A phenylalanine on a helix, set between an arginine and a glutamine, is the landmark of this site on the molybdopterin synthase sulfur carrier subunit. The binder is an antibody Fv. Every structure and every shift in binding here comes from computation, not measurement.

Target sequence: MDDLGSDIKAVKIKLLFFGSLAESMGEREIEVVLSKGTTISQLLDRFQLSDIVNNGVKVAINGEIIQNHGEIIADSSEVAFLPPFSGG

Starting Fv: VH: EVQLVQSGAEVKKPGSSVKVSCKASGGTFSKYAISWVRQAPGQGLEWMGVIDPTFIAPNYAQKFQGRVTITADESTSTAYMELSSLRSEDTAVYYCARYASKRTVPDREVYWGQGTLVTVSS VL: NFMLTQPHSVSESPGKTVTISCTRSSGSIGYNPVQWYQQRPGSAPTTVIYDNSKRASGVPDRFSGSIDSSSNSASLTISGLKTEDEADYYCQSSNLLRNRLVFGGGTKLTVL

Structure prediction before any mutation:
Amino acid sequence: MDDLGSDIKAVKIKLLFFGSLAESMGEREIEVVLSKGTTISQLLDRFQLSDIVNNGVKVAINGEIIQNHGEIIADSSEVAFLPPFSGG
Amino acid sequence: EVQLVQSGAEVKKPGSSVKVSCKASGGTFSKYAISWVRQAPGQGLEWMGVIDPTFIAPNYAQKFQGRVTITADESTSTAYMELSSLRSEDTAVYYCARYASKRTVPDREVYWGQGTLVTVSS
Amino acid sequence: NFMLTQPHSVSESPGKTVTISCTRSSGSIGYNPVQWYQQRPGSAPTTVIYDNSKRASGVPDRFSGSIDSSSNSASLTISGLKTEDEADYYCQSSNLLRNRLVFGGGTKLTVL
């Protein structure tokens, strides 16, 4: 019976903003709810972050920089936004 | 044209609940988020929460968390806002407001319902 | 969370220009689009400016909106004031990351 409740189609993730991004976003860390199956690209579009990523901000999931933005974001993921720096 | 039609005025006793409806004409309800905003007499606009048709759960202003329930019925193109444990301070005009893009916050023209006066008196 | 601060009231004569300010307390004004709403007594609000500076349908070009990153503020400017412009004006911005809206406290515009 409890298995029938598994039709709920949401995941909960954490967004992390480093450096000057935290100041401009007004948040260092925020928990958000997404529809199951949301890709990184869809996340960027929803939060209007595509432009900053196109201009050099890196996306990391659970500490690993991700280049494939078609990847689906799993429940309990930590998605970090890392400003560019030299030596990268 | 986008038109939002709200249910009629209500008079309520303290401690009761009210459920206000907001019907969108033109059948575009499922594409766009709807916020609820209230305005007490002589006061400013106060955001209560939003339902986005792409999310399972609505998002509420912290002040109303635990007292407000926002729902939607896509088959009838109608959103609802229910406010429980009413107090005299809840006397206000309650507005629904539909966004005009698939964003979760407004970035285009916002369309407002006509408002629903809810009076809470002992 | 953040606040949007507006003057409580402004007044000016017909034909003149008025500017209504809206200062954001934290987070960048430039990241979160600003809307401006006009509300006449007894009526629902209507959009006059969206996305910082764009006029809503049917709004005359004497209404303009702008933002200023250095002061973290938005402005609504109404030139050639008419008596019909007398209304309450609200700025609205967002915490886009939390899907939350915030309204300024509103400014009562009186046209003498």

HC and LC mark the binder's heavy and light chains, and residues without either label belong to the target. Numbering runs sequentially along each chain, without an antibody scheme. Each round is compared with the parent, the best design so far.

Round 1 is LC L97S. Predicted outcome: loss of affinity. LC Leu97, in CDR-L3, rests against Phe17, Glu27 and Phe47, whereas the serine variant cannot be placed reliably. A small polar side chain is probably a poor partner for two aromatic rings.

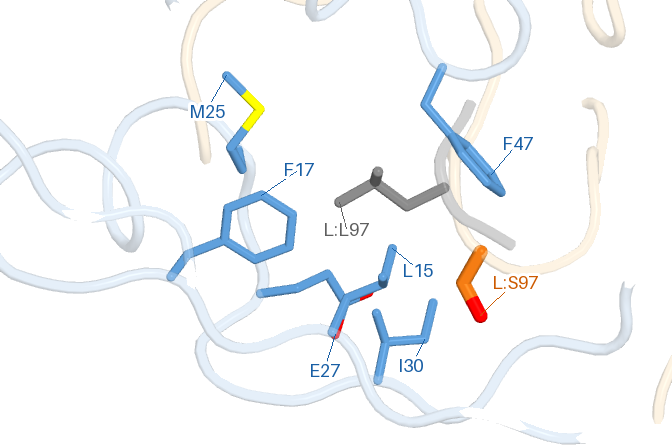
LC L97S laid onto the parent's pose, with the old side chain gray, the new one orange, and target residues including Phe17 and Phe47 blue. Here and below, any dashes link polar atoms that lie close in one sampled model; the description keeps to bonds found in a majority of the models.

In round 2, the predicted effect of LC Y31V on binding is a reduction. LC Tyr31, in CDR-L1, lies against Met25 and Leu49 and hydrogen bonds to the Phe47 backbone. The variant has no dependable pose. Valine lacks the reach and the hydroxyl, which may matter in this parent.

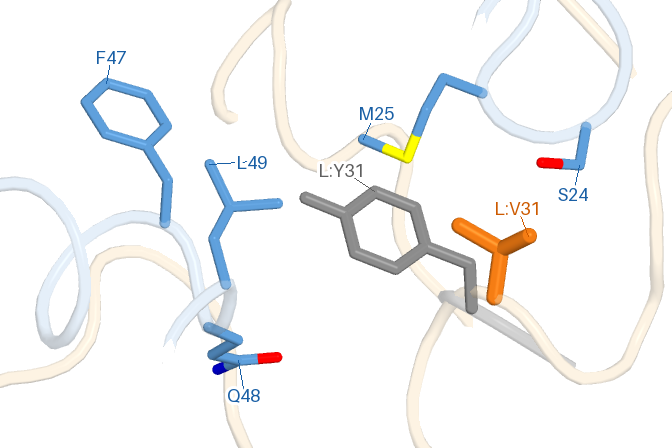
LC Y31V with Met25, Phe47 and Leu49.

Round 3 concerns HC T104S: modelled binding improves. In CDR-H3, threonine leans on Arg46, while serine hydrogen bonds to Asp45 through both backbone and side chain. HC Ser101 gains a backbone bond to Gln48, and HC Lys102 meets Asp45. Meanwhile, HC Arg103 loses a hydrogen bond and salt bridge to Asp45, and LC Asn95 its bond to Glu27. Removing a methyl may let the loop resettle. This becomes the parent.

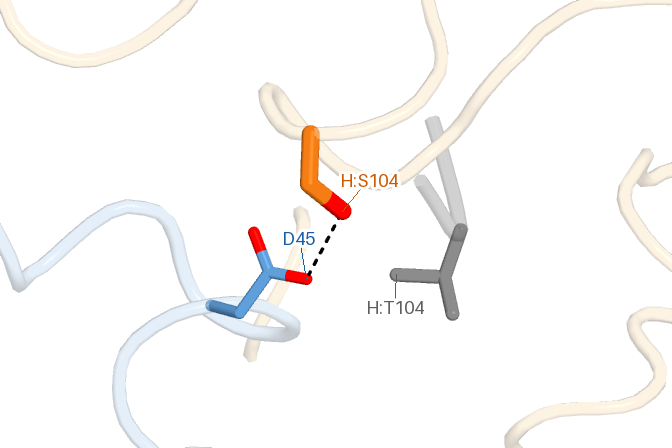
HC T104S beside Asp45, with the old binder laid onto the new pose.

Round 4 is HC I56M. Predicted outcome: lower affinity. In the current parent, HC Ile56 of CDR-H2 touches Ala10, Val33, Leu34 and Ser35, but methionine keeps only Ala10. These strands seem to suit a compact, branched side chain better than a long, flexible one.

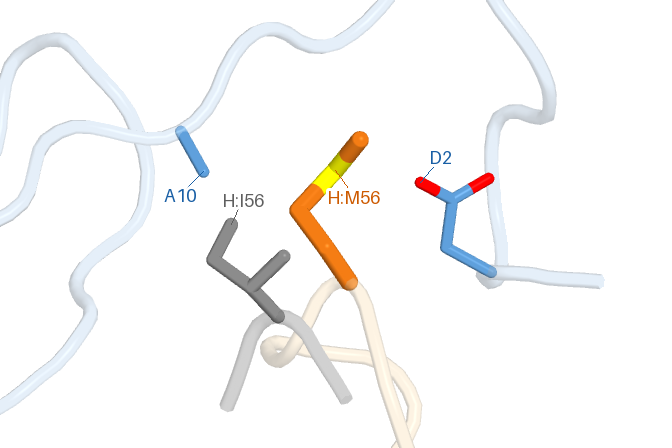
HC I56M with Asp2 and Ala10, the old binder laid onto the new pose.

In round 5, the computed effect of LC R98N is a large reduction in binding. LC Arg98, in CDR-L3, forms a salt bridge with Glu27 and lies along Ile30. Asparagine, shorter and uncharged, probably cannot replace that pairing, and the variant's placement is uncertain.

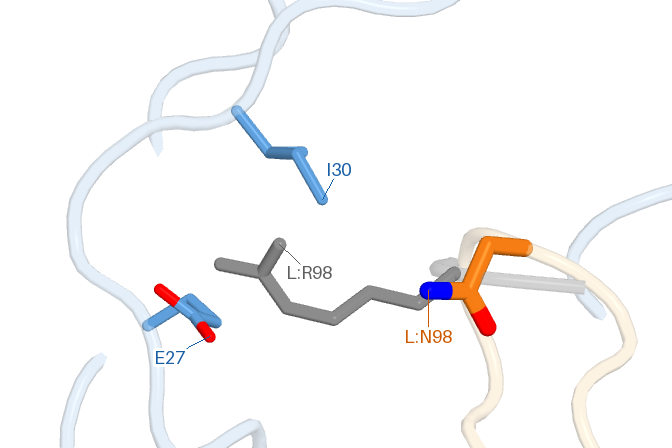
LC R98N with Glu27 and Ile30.

Round 6 combines HC I56V and LC Y31V: predicted binding improves. HC Val56 retains Ala10, Val33 and Leu34 but releases Ser35. LC Val31 keeps Met25 and trades Leu49 and the Phe47 bond for Ser24, while LC Leu97 gains Met25. Snugger packing around that methionine may help, but neither mutation can take sole credit. LC Y31V alone fares worse in round 2, so context appears to matter. Both are carried forward.

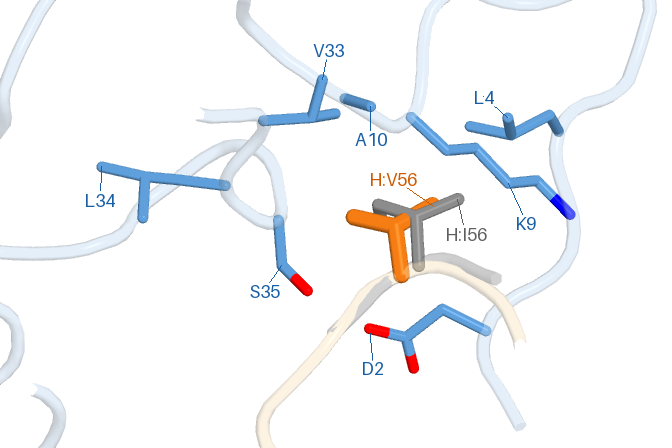
HC I56V with Ala10, Val33, Leu34 and Ser35.

Round 7 is HC S101V. Predicted outcome: gain of affinity. This CDR-H3 position keeps its backbone bond to Gln48 and now also presses against Arg46. Valine plausibly covers the arginine's aliphatic stretch, outweighing the contacts lost from HC Thr54 and HC Lys102 to Arg46 and from LC Pro33 to Gln48. The mutation joins the parent.

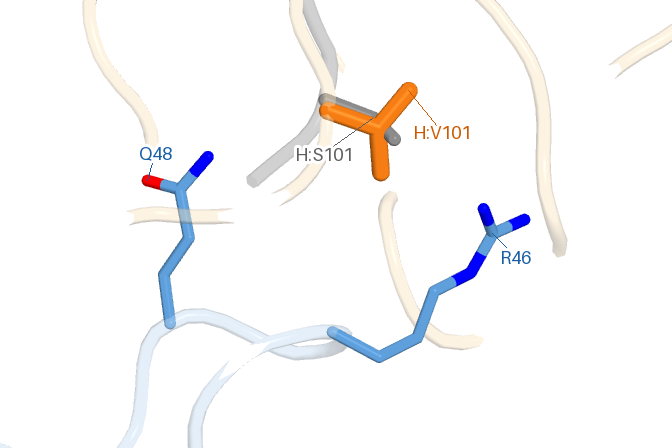
HC S101V with Arg46 and Gln48.

In round 8, the effect of LC L97N is a steep drop in predicted binding. The leucine now nestles among Phe17, Met25, Glu27, Ile30 and Phe47, and no trustworthy pose emerges without it. Asparagine is similar in size, which suggests that polarity is the trouble in this largely hydrophobic patch.

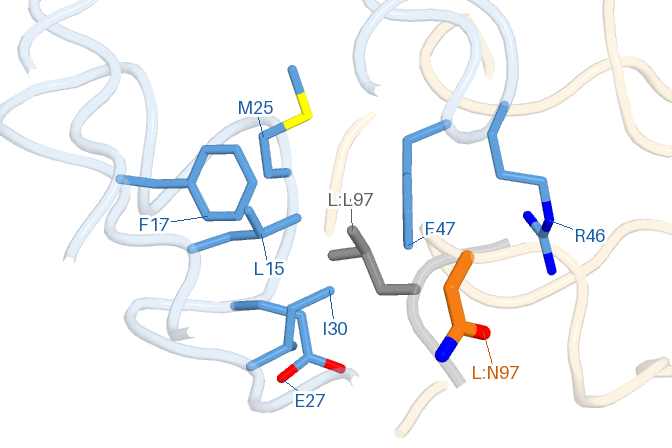
LC L97N with Phe17, Met25, Ile30 and Phe47.

Round 9 pairs HC R103S with LC R98F: modelled binding worsens. In CDR-H3, serine keeps the backbone bonds to Asp45 and adds a side-chain bond, but gives up the arginine's salt bridge with Asp51. LC Phe98 still touches Glu27 and Ile30 without pairing charges. Losing two salt bridges is the likely cost, though their shares cannot be separated.

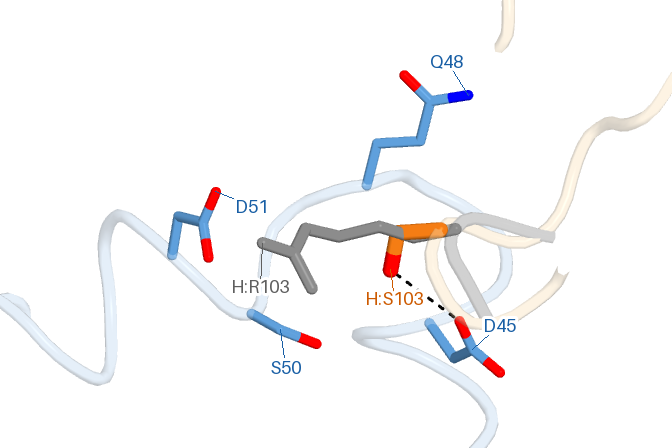
HC R103S with Asp45, Gln48 and Asp51.

Round 10 is HC S104R with LC R98L. Predicted outcome: a large loss of affinity. HC Arg104 replaces a hydrogen bond to Asp45 with a salt bridge, while HC Arg103 loses a backbone bond there. LC Leu98 holds Ile30 but leaves Glu27. The new charge pair apparently cannot make up for these losses.

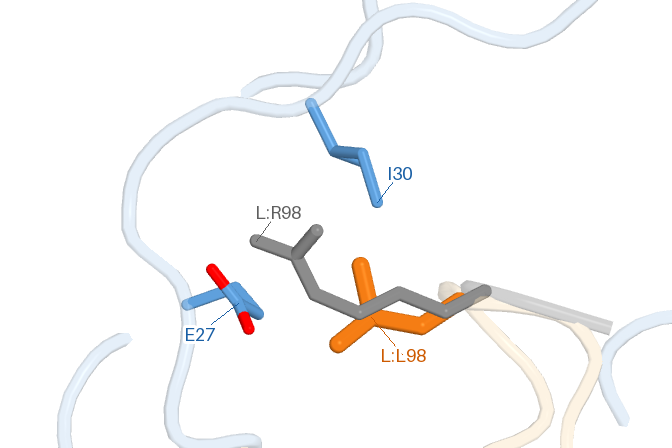
LC R98L with Glu27 and Ile30.

In round 11, the computed effect of HC V56I on binding is about neutral. Isoleucine touches Ala10 and Ser35, where valine touches Ala10, Val33 and Leu34. Either branched residue seems acceptable, hinting that round 6 owes more to LC Val31, although the parent has since changed. Valine stays.

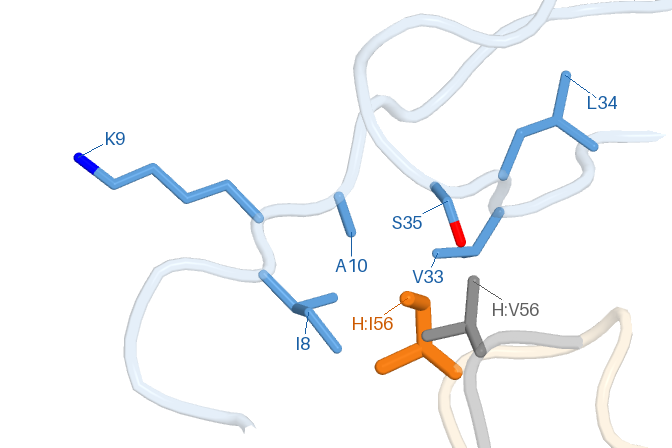
HC V56I with Ala10, Val33, Leu34 and Ser35.

Round 12 concerns HC R108L: predicted binding holds. This CDR-H3 arginine only grazes Gln48, and leucine makes no lasting contact, as suits a peripheral position. HC Arg103 and HC Ser104 lose backbone bonds to Asp45, perhaps offset by new Arg46 contacts from HC Thr54 and LC Leu96. The parent is unchanged.

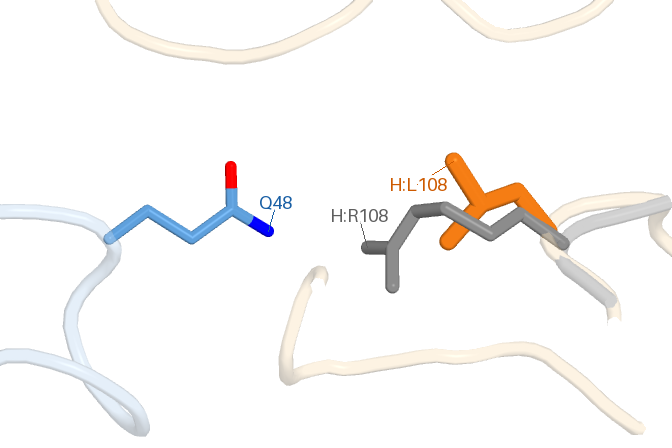
HC R108L with Gln48.

Round 13 is HC R103Y with LC R98L. Predicted outcome: much lower affinity. Tyrosine retains just one backbone bond to Asp45, abandoning Gln48 and Asp51, and leucine again touches only Ile30. Both salt bridges disappear, as in round 9, and the further lost contacts may explain the deeper fall.

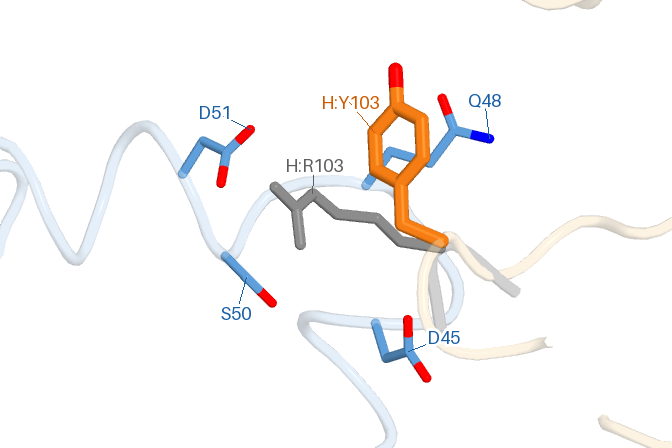
HC R103Y with Asp45, Gln48 and Asp51.

In round 14, the joint effect of HC T54D and HC R108E on modelled binding is roughly neutral. In CDR-H2, HC Thr54 merely brushes Ser35 and Arg46, whereas aspartate forms a salt bridge with Arg46, which HC Lys102 also reaches. HC Glu108 has no steady partner. HC Val56 loses Val33, and HC Arg103 its backbone bonds to Asp45, so gains and losses may cancel. Neither mutation is kept.

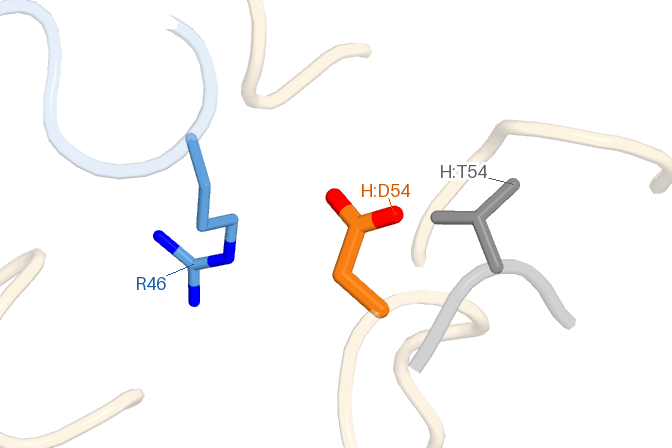
HC T54D with Arg46.

Round 15 concerns LC G27R: predicted binding worsens sharply. The CDR-L1 glycine skims the stretch from Glu23 to Gly26. Arginine bonds to the Glu23 backbone and touches Gly26, and contacts with Arg46 and Leu34 appear elsewhere, but LC Ser28 loses its backbone bond with Ser24. The loop may need glycine's small size or flexibility, since the contacts alone hardly explain so large a drop.

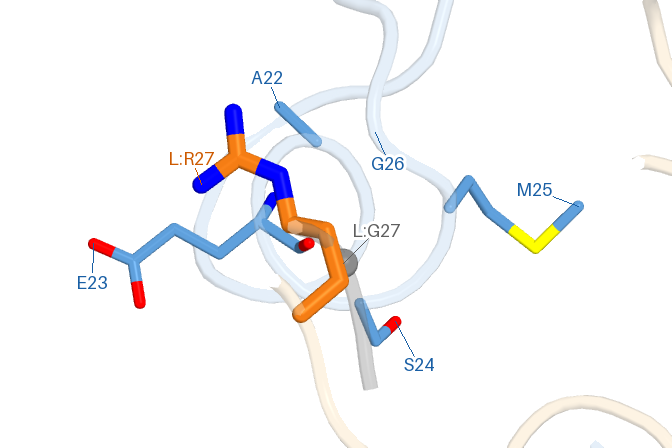
LC G27R with Glu23, Ser24, Met25 and Gly26.

Round 16 is LC S28K. Predicted outcome: essentially no change in affinity. Lysine preserves both the packing and the backbone-to-backbone bond with Ser24, so this CDR-L1 contact probably depends little on the side chain. The parent keeps serine.

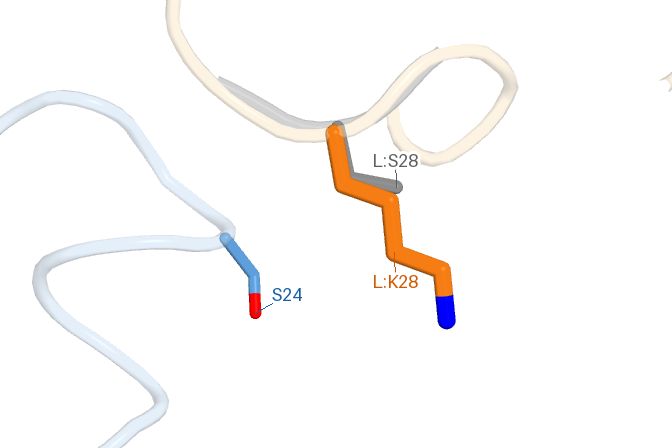
LC S28K with Ser24.

In round 17, the expected effect of HC K102Q on binding is about neutral. Both residues lie against Asp45 from CDR-H3 without a salt bridge, suggesting that the charge is dispensable. Lysine stays.

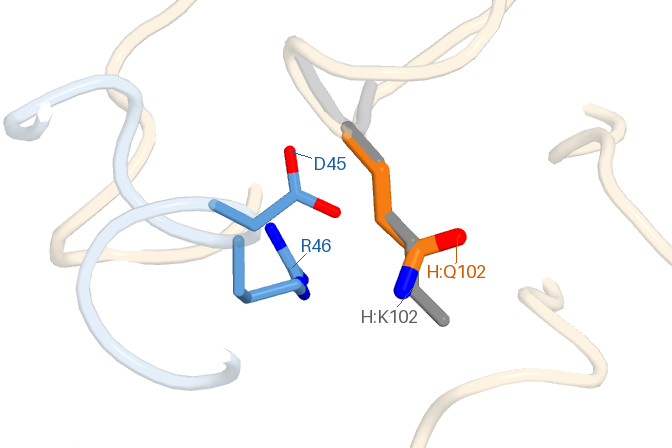
HC K102Q with Asp45 and Arg46.

Round 18 concerns HC T54I: computed binding worsens. Where threonine makes only glancing contact, isoleucine forms backbone bonds with Ser35 and rests on Arg46, and LC Pro33 regains Gln48. These added contacts do not explain the decline.

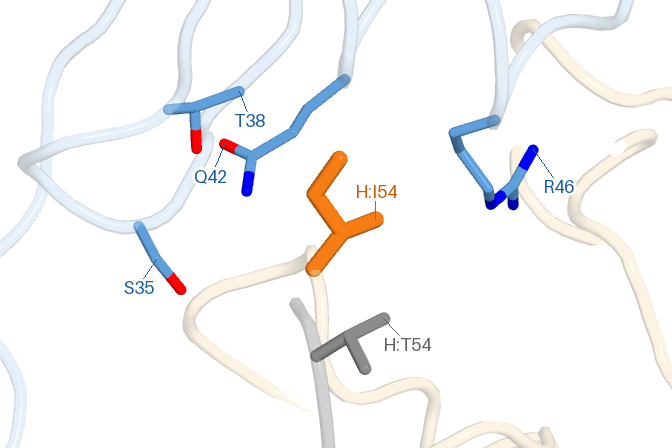
HC T54I with Ser35 and Arg46, the old binder laid onto the new pose.

The best design overall is the parent from round 7, carrying HC I56V, HC S101V, HC T104S and LC Y31V. Its predicted binding is far better than the start's, and its interface is modelled with confidence.

Final Fv: VH: EVQLVQSGAEVKKPGSSVKVSCKASGGTFSKYAISWVRQAPGQGLEWMGVIDPTFVAPNYAQKFQGRVTITADESTSTAYMELSSLRSEDTAVYYCARYAVKRSVPDREVYWGQGTLVTVSS VL: NFMLTQPHSVSESPGKTVTISCTRSSGSIGVNPVQWYQQRPGSAPTTVIYDNSKRASGVPDRFSGSIDSSSNSASLTISGLKTEDEADYYCQSSNLLRNRLVFGGGTKLTVL

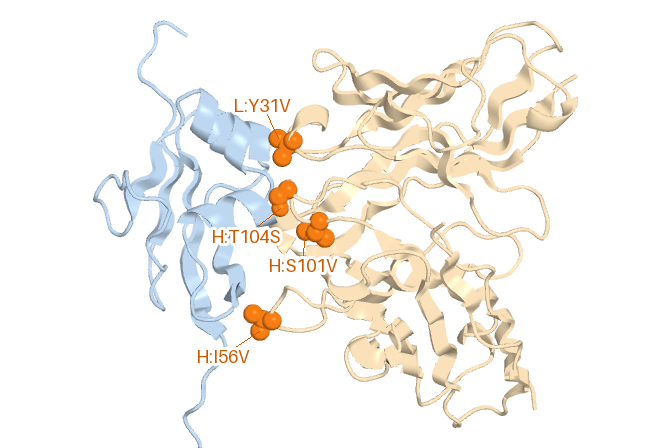
The whole final complex, with the target pale blue, the binder pale orange, and side chains that differ from the start as orange spheres.

The predictions favor a hydrophobic anchor beside a charge pair: LC Leu97 among Phe17, Met25, Ile30 and Phe47, and LC Arg98 against Glu27. From Asp45 to Gln48, they favor CDR-H3 backbone hydrogen bonds, with small, polar HC Ser104 at Asp45 and nonpolar HC Val101 on Arg46. HC Arg103, paired with Asp51, looks worth keeping, though it is only ever changed alongside LC Arg98. HC Asp52, HC Phe55 and LC Asn99 also engage Arg46, and LC Leu96 covers Phe47 and Gln48, but these positions are untested.

At the edges, the models prefer valine or isoleucine at HC 56 and glycine at LC 27, and support valine at LC 31 only in the later context. LC 28, HC 102 and HC 108 tolerate the replacements tried. The predictions argue against polar residues at LC 97, uncharged ones at LC 98, methionine at HC 56, isoleucine at HC 54 and arginine at LC 27, even though the last two add contacts.